# Side-chain substitutions in a minibinder against CheD

A surface that mixes greasy side chains with polar groups and charges poses a chemical problem: a binder must cover the former while compensating the latter for the water it displaces. The target here was such a surface on the probable chemoreceptor glutamine deamidase CheD from Bacteriovorax. All structures and binding outcomes below were computed rather than measured.

Target sequence: MNENILCLNIGELIVTGDDVVISTTLGSCVSVCLYSSSKKTVGIIHYALPCFLENSEEGDDLRYGDRAIPILIEEMVKATKEPVTGLKAKIVGGANCFIRDSKGGLDDIGERNIEMAKKILKQFRIEIVGEHTGGDVGRKVLYYGLEGRLQVASLTKLE

Starting binder sequence: MSEEELLRIGRETLGKVSPEKAERFVELMERVFGAEDDPELVDEARELFELAVEAAENEGDRDKALLFANDIEHKYLQVAFAKGPNPSSKN

Computed backbone of the complex, before any changes:
């Protein structure tokens, strides 16, 4: 098996028909993973916050779910030449890594990120076929090109 | 967000609460971000993230606070998984 691993960081998007593995780590951030089986094409985004309008200063669109997810969908449609309804989605991440007993206003951003993903995917009528979301520990993710297969490891506990 | 900006936000915000925590934050930023995902730094990376959360709770600009904390969280997890398991489990 070839070792073509692409690292995906916060605010980055990858769409590819190549036989590669896309790796990322997720705490409260979420990745939306799109797949077209007919074109063997995958797309993935790693966003940090749900809503751009609250943070619209510098056009860093891909850090915000409400901007990043439509952009990912558009890039998938452009790459595959297929309608959005031919795409399947998986959602991963959205842990509550910031939870303290403080009411300091950091909110459950992980949950809000998950809700934004589901909202937008539903609006585009894209079927969600898998979820590995929530909880209180971070995740390492491998997303396989060509197959649209997702492997997830959770940070089992603090050592 | 750039490492330079992460340093500024953490130093300024923690400095208002505890100059000692601000100094520790700067030290940890240099060690953790100055190394390639070194698994021997996982405890330091966790401490850095905990300081980042504290700084974020004291940052008046909520969106800036969340972006700041998320960037440091991402780095912490990169370090934590450099030591920990790869996704080869049946999940």
């Amino acid at each position: 098996m070839n070792e073509n691993i692409l690292c995906l960081n916060i605010g980055e998007l990858i769409v590819t028909g190549d036989d590669v593995v896309i790796s990322t780590t997720l705490g409260s951030c979420v990745s939306v993973c799109l797949y077209s089986s007919s074109k063997k094409t995958v797309g993935i985004i790693h966003y940090a916050l749900p809503c751009f309008l609250e943070n619209s200063e510098e056009g860093d669109d891909l850090r915000y779910g409400d901007r990043a997810i439509p952009i990912l969908i558009e890039e998938m449609v452009k790459a595959t030449k297929e309608p959005v309804t031919g795409l399947k989605a998986k959602i991963v991440g959205g842990a509550n890594c910031f939870i303290r007993d403080s009411k300091g206003g950091l909110d459950d951003i992980g949950e809000r990120n998950i809700e934004m993903a589901k909202k937008i995917l539903k609006q585009f009528r894209i079927e969600i076929v898998g979820e590995h979301t929530g909880g209180d520990v971070g995740r390492k993710v491998l997303y396989y090109g060509l197959e649209g297969r997702l492997q997830v490891a959770s940070l089992t506990k603090l050592e | 967000m750039s490492e330079e900006e992460l340093l500024r936000i953490g130093r300024e915000t923690l400095g208002k609460v505890s100059p000692e925590k601000a100094e520790r934050f700067v030290e940890l930023m240099e060690r953790v971000f100055g190394a390639e995902d070194d698994p021997e730094l996982v405890d330091e990376a966790r401490e850095l993230f905990e300081l980042a959360v504290e700084a974020a709770e004291n940052e008046g600009d909520r969106d800036k606070a969340l972006l700041f904390a998320n960037d440091i969280e991402h780095k912490y997890l990169q370090v934590a998984f450099a030591k920990g398991p790869n996704p080869s489990s049946k999940n």

The 91-residue binder met the target mainly through its fourth helix. Each candidate carried substitutions made in the incumbent, the best binder up to that point, and was compared with it.

## Histidine in place of Arg46, leucine in place of Ala56

The model indicated that this pair left binding about the same, and the starting design remained the incumbent. Both positions lay in the binder's third helix. His46 gave up the arginine's contact with target Leu158, while Leu56 rested against target Phe98 instead of Leu106, apparently exchanging one hydrophobic partner for another.

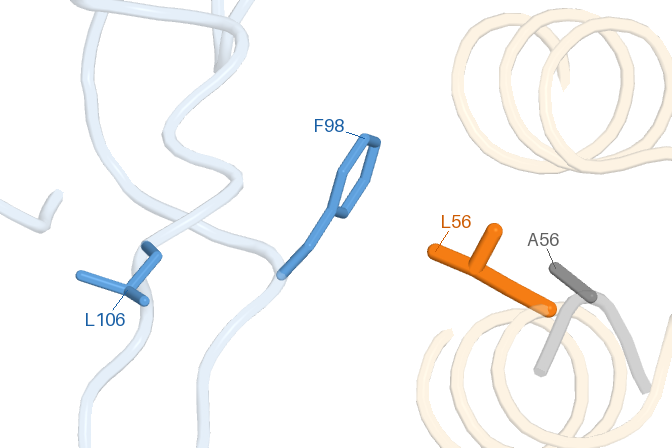
Leucine (orange) in place of Ala56 (gray), with target Phe98 and Leu106 (blue). Throughout, dashed lines are the polar contacts of just the one model drawn; the text follows the consensus of the predictions, so the two can differ.

## Valine in place of His74

In a word, the prediction for valine was worse. From the fourth helix, His74 had hydrogen-bonded to target Asn9 and Thr25 and lain against Ile10. Valine, whose side chain cannot hydrogen-bond, kept only the Ile10 contact, and binder Gln78 also lost its bond to target Asn9. The loss of this polar network probably explained the result.

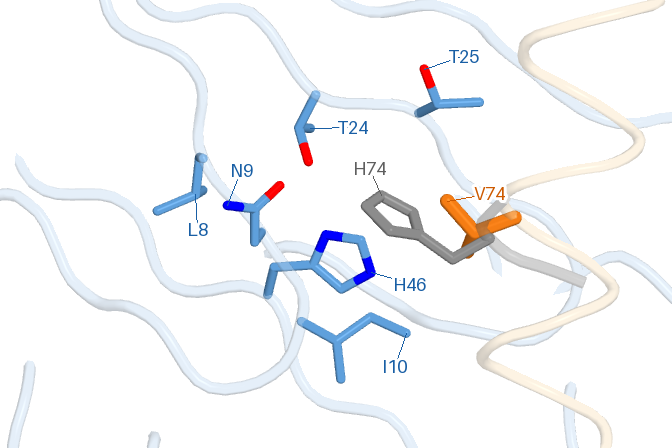
Valine in place of His74, with target Asn9, Ile10 and Thr25.

## Phenylalanine in place of Asp61, glutamate in place of Arg62

Set against the incumbent, this candidate was predicted to bind better and replaced it. In the loop before the fourth helix, Asp61 had lacked a steady partner, whereas Phe61 lay against target Leu106. Glu62 surrendered the arginine's backbone hydrogen bond to target Gly105 but removed a positive charge near target Arg112. Hydrophobic burial, relieved repulsion or both could have contributed.

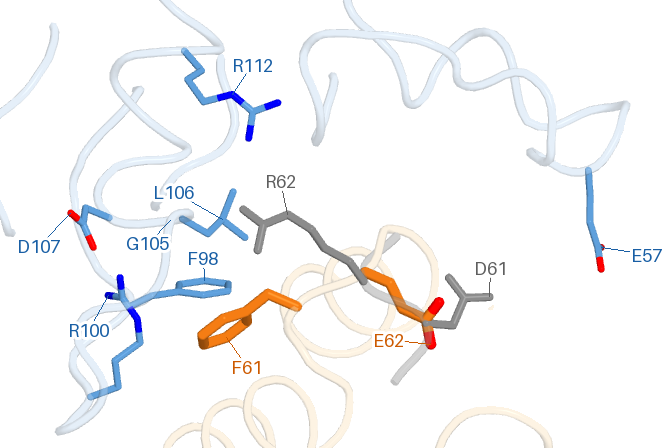
Phenylalanine in place of Asp61 and glutamate in place of Arg62, with target Gly105, Leu106 and Arg112.

## Asparagine in place of Asp63

With asparagine, the model expected binding to hold, and the incumbent stayed. Near the start of the fourth helix, the amide kept the aspartate's contacts with target Leu49 and Leu53 and added a hydrogen bond to target Tyr64. A negative charge therefore seemed unnecessary here.

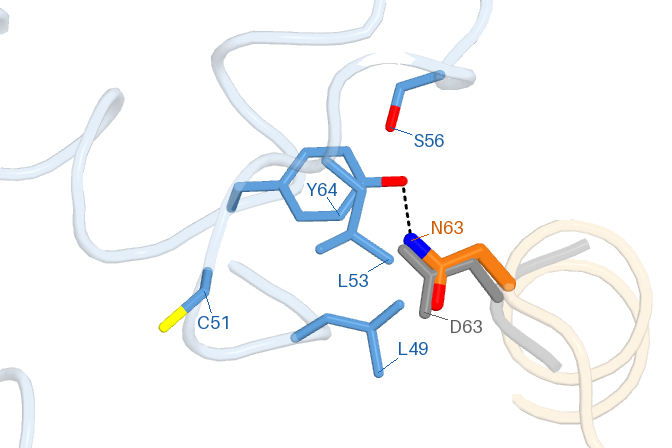
Asparagine in place of Asp63, with target Leu49, Leu53 and Tyr64.

## Isoleucine in place of Ala69, threonine in place of Pro87

Compared with the incumbent, this candidate showed a loss of predicted affinity. Ile69 kept the alanine's contact with target Phe98 and reached Leu106, but neighbouring binder Leu66 lost Phe98. In the binder's tail, Pro87 had lain against target Lys140, Leu142, Gln151 and Ala153, while threonine found no lasting partner. Either crowding in the helix or release of the tail might have been responsible.

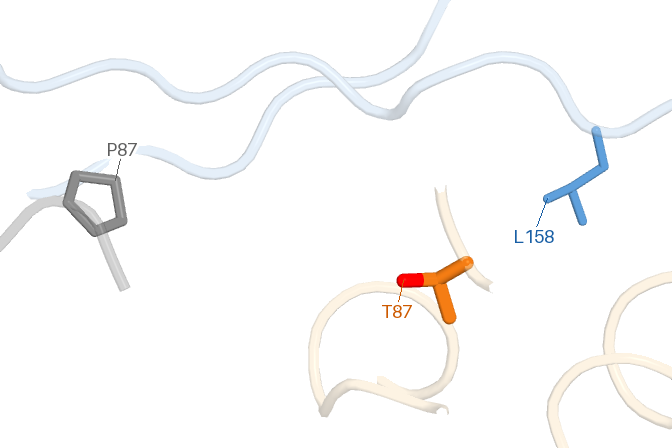
Threonine in place of Pro87, with target Leu158 and the old binder superimposed on the new pose.

## Asparagine in place of Asp71, leucine in place of Tyr76

Modelled binding remained comparable after these fourth-helix substitutions, and neither was kept. Asn71 lost the aspartate's salt bridge to target Arg63 and only grazed Ile10. Leu76 lost the tyrosine's marginal contact with target Leu155. The salt bridge appeared dispensable, although a new hydrogen bond from binder Asp63 to target Tyr64 may have compensated.

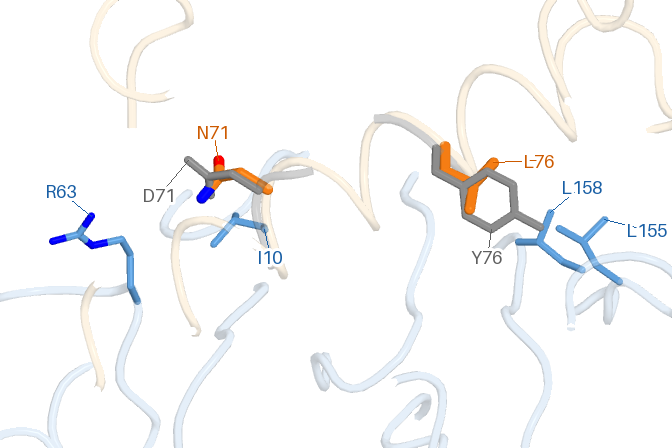
Asparagine in place of Asp71 and leucine in place of Tyr76, with target Ile10, Arg63 and Leu155.

## Tyrosine in place of Ala69, tryptophan in place of Phe81

According to the model, this pair greatly weakened the interface. The pose shifted, and Tyr69 met target Ile99 and Leu106 instead of Phe98. At the far end of the helix, Phe81 had fitted against target Gly138, Arg139, Lys140, Ala153, Ser154 and Leu155, of which tryptophan retained only Lys140, Ala153 and Leu155. One or both rings were probably too large.

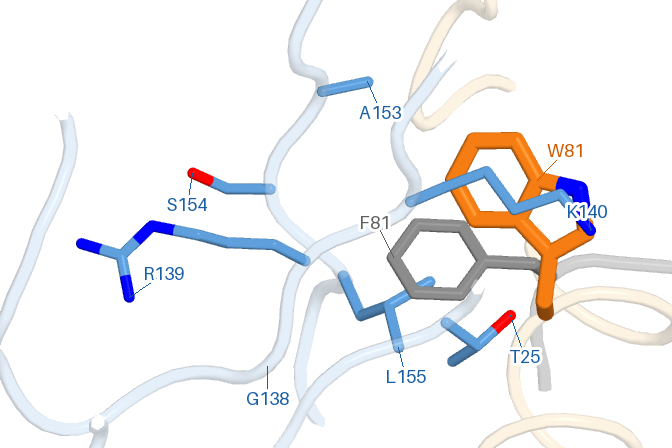
Tryptophan in place of Phe81, with target Gly138, Lys140, Ala153 and Leu155.

## Glutamine in place of Leu67, isoleucine in place of Ala80

The computed verdict on this pair was much worse. Leu67 had packed between target Leu49 and Arg63. Glutamine hydrogen-bonded to target Arg63 and Tyr64 but left Leu49, while Ile80 touched target Leu155 as alanine had. The new bonds may not have repaid the lost hydrophobic contact, though the added bulk of Ile80 could also have hurt.

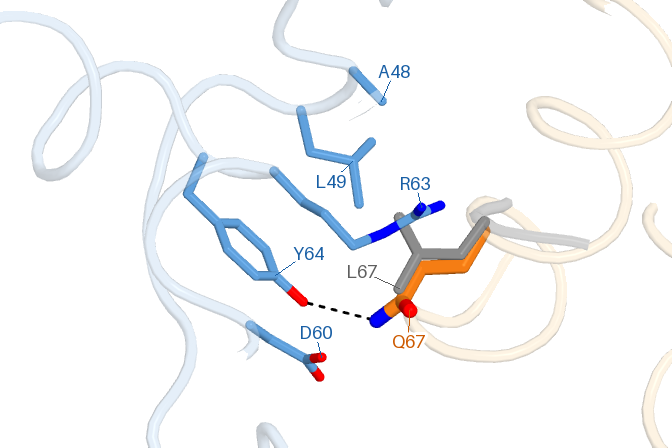
Glutamine in place of Leu67, with target Leu49, Arg63 and Tyr64.

## Tryptophan in place of Leu66, tyrosine in place of His74

Measured against the incumbent by prediction alone, this candidate proved inferior. Trp66 kept target Leu49, Leu106 and Ile109 but lost Phe98. Tyr74 hydrogen-bonded to target Asn9 and the Leu8 backbone, yet forfeited the histidine's bonds to Thr25. Binder Asn70 and Leu77 also lost contacts, suggesting that the extra bulk disturbed the seating of the helix.

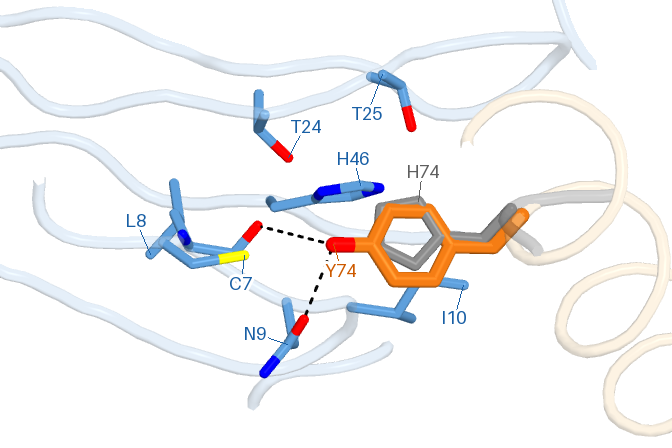
Tyrosine in place of His74, with target Leu8, Asn9, Ile10 and Thr25.

## Glutamate in place of Asp71

For glutamate, the model expected binding to rise, and this candidate became the incumbent. The salt bridge to target Arg63 disappeared, and the longer side chain settled against target Ile10. Its extra methylene may have supplied packing that neither aspartate nor asparagine offered, and glutamate also suits helices better than either.

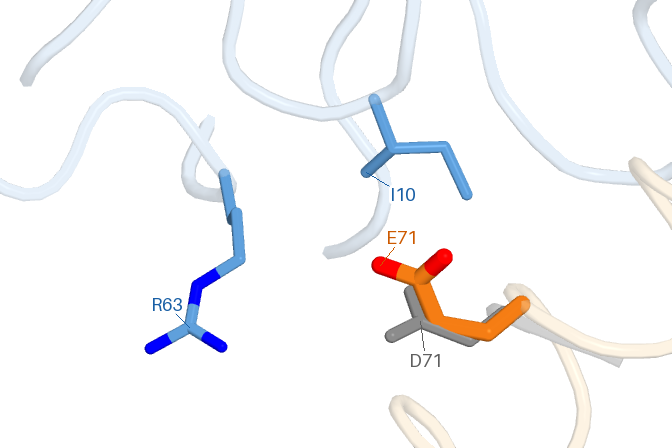
Glutamate in place of Asp71, with target Ile10 and Arg63.

## Glutamine in place of Asn70, asparagine in place of Gln78

Relative to the incumbent, this candidate gained predicted affinity, and both substitutions were carried forward. In mid-helix, Gln70 preserved the hydrogen bonds to target Ser28 and the Ala48 backbone, still touched Cys29, and additionally reached Phe98. Gln78 had by then only brushed target Asn9 and Thr25, whereas Asn78 hydrogen-bonded to Thr25. Adjusting amide reach plausibly helped, but neither change was tested alone.

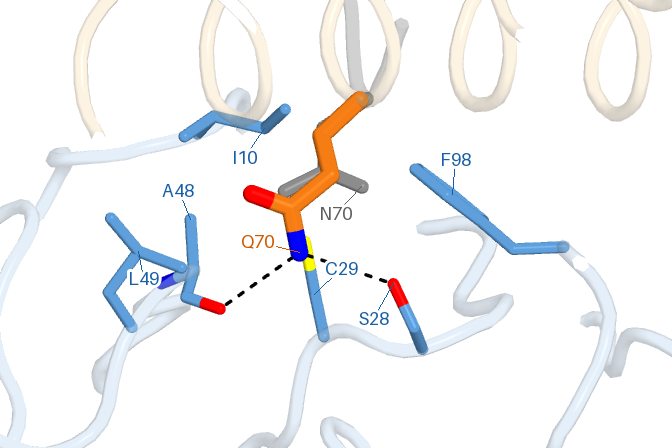
Glutamine in place of Asn70, with target Ser28, Cys29, Ala48 and Phe98.

## Serine in place of Leu66

Computed binding stayed comparable with serine, which was not retained. Leu66 had rested against target Leu49 and Phe98, while serine only skimmed Leu49 and Ile109. The contacts did not explain why this loss of packing was tolerated.

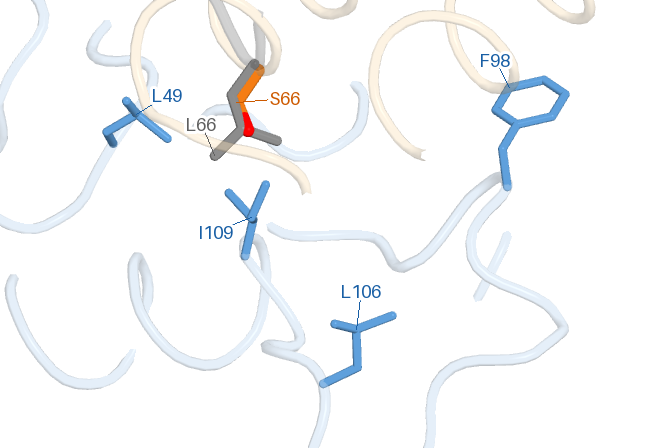
Serine in place of Leu66, with target Leu49, Phe98 and Ile109.

## Glutamate in place of Leu67

The model indicated that glutamate weakened the interface. It still touched target Leu49 and hydrogen-bonded to Tyr64, but lost the leucine's packing against target Arg63. Binder Asp63 lost its own bond to target Tyr64, and binder Glu71 gained a salt bridge to target Arg63. The cost of placing a charge in a partly hydrophobic niche probably outweighed the new polar contacts.

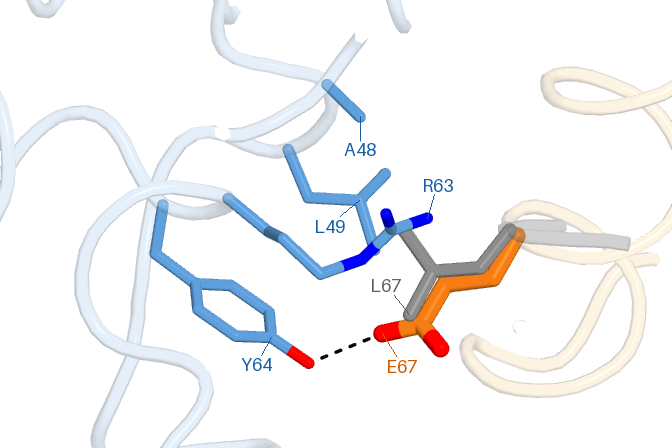
Glutamate in place of Leu67, with target Leu49, Arg63 and Tyr64.

## Lysine in place of Leu67, leucine in place of Glu71

The prediction for this pair could be summed up as far worse. Lys67 formed a salt bridge with target Asp60 but left Leu49 and lay against the like-charged target Arg63. Leu71 touched target Ile10 as glutamate had. The result fitted a preference for leucine at binder position 67, although removing the charge of Glu71 may have contributed.

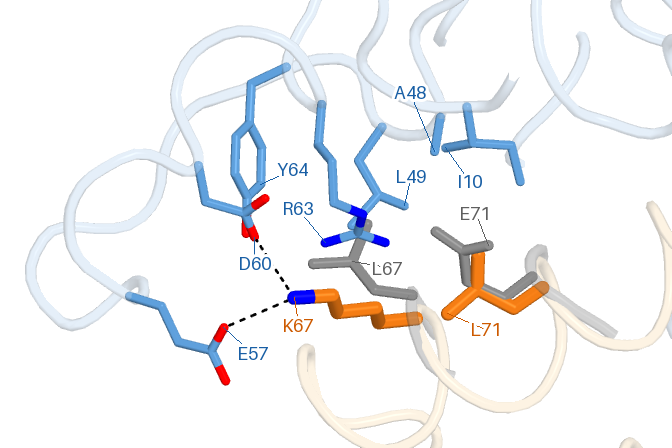
Lysine in place of Leu67 and leucine in place of Glu71, with target Ile10, Leu49, Asp60 and Arg63.

## Tyrosine in place of Phe61, glutamate in place of Phe81

When this candidate was set against the incumbent, its predicted binding was inferior. Tyr61 kept target Leu106 but lost Gly105. Glu81 formed a salt bridge with target Lys140 and still touched Leu155, but abandoned Gly138, Arg139, Ala153 and Ser154. An ion pair probably substituted poorly for the ring's broad packing, though the two effects were not separated.

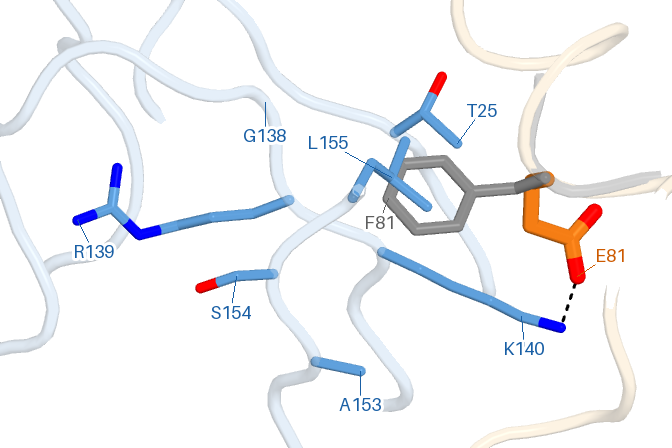
Glutamate in place of Phe81, with target Gly138, Lys140, Ala153 and Leu155.

## The resulting binder and the target's preferences

The best design carried Phe61, Glu62, Gln70, Glu71 and Asn78. It was predicted to bind far better than the starting design, with a confidently modelled interface.

Final binder sequence: MSEEELLRIGRETLGKVSPEKAERFVELMERVFGAEDDPELVDEARELFELAVEAAENEGFEDKALLFAQEIEHKYLNVAFAKGPNPSSKN

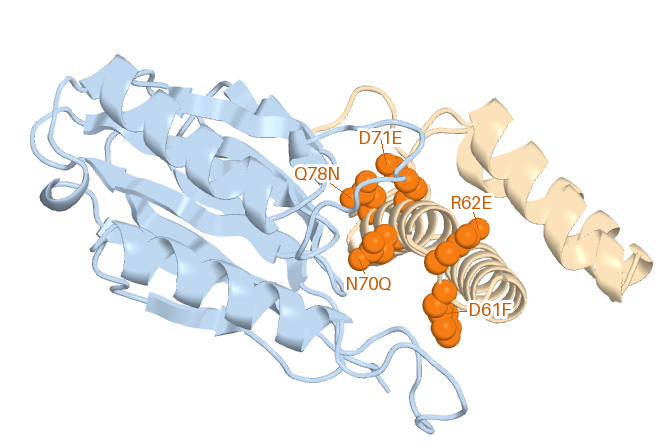
The final complex, with the target in pale blue, the binder in pale orange and the side chains that differ from the start as orange spheres.

The predictions favored a helix with a polar centre and closely fitted hydrophobic flanks. At the centre, binder Gln70 and Glu73 hydrogen-bonded to target Ser28, and binder His74 and Asn78 to target Thr25, with the histidine also engaging Asn9. Binder Glu71 lay against target Ile10. On the flanks, the favored binder residues were Phe61 against target Leu106, Leu67 between target Leu49 and Arg63, and Leu77 and Phe81 along the target's strands. Support for positions 61, 62, 70, 78 and 81 came only from paired substitutions, and positions 73 and 77 were never varied.

Binder position 63 tolerated asparagine, and position 66 serine. The predictions argued against polar or charged residues at 67 and valine at 74. With less certainty, they disfavored enlarging Ala69 or replacing Phe81. New salt bridges and hydrogen bonds were no reliable sign of better predicted binding, particularly where they displaced existing packing.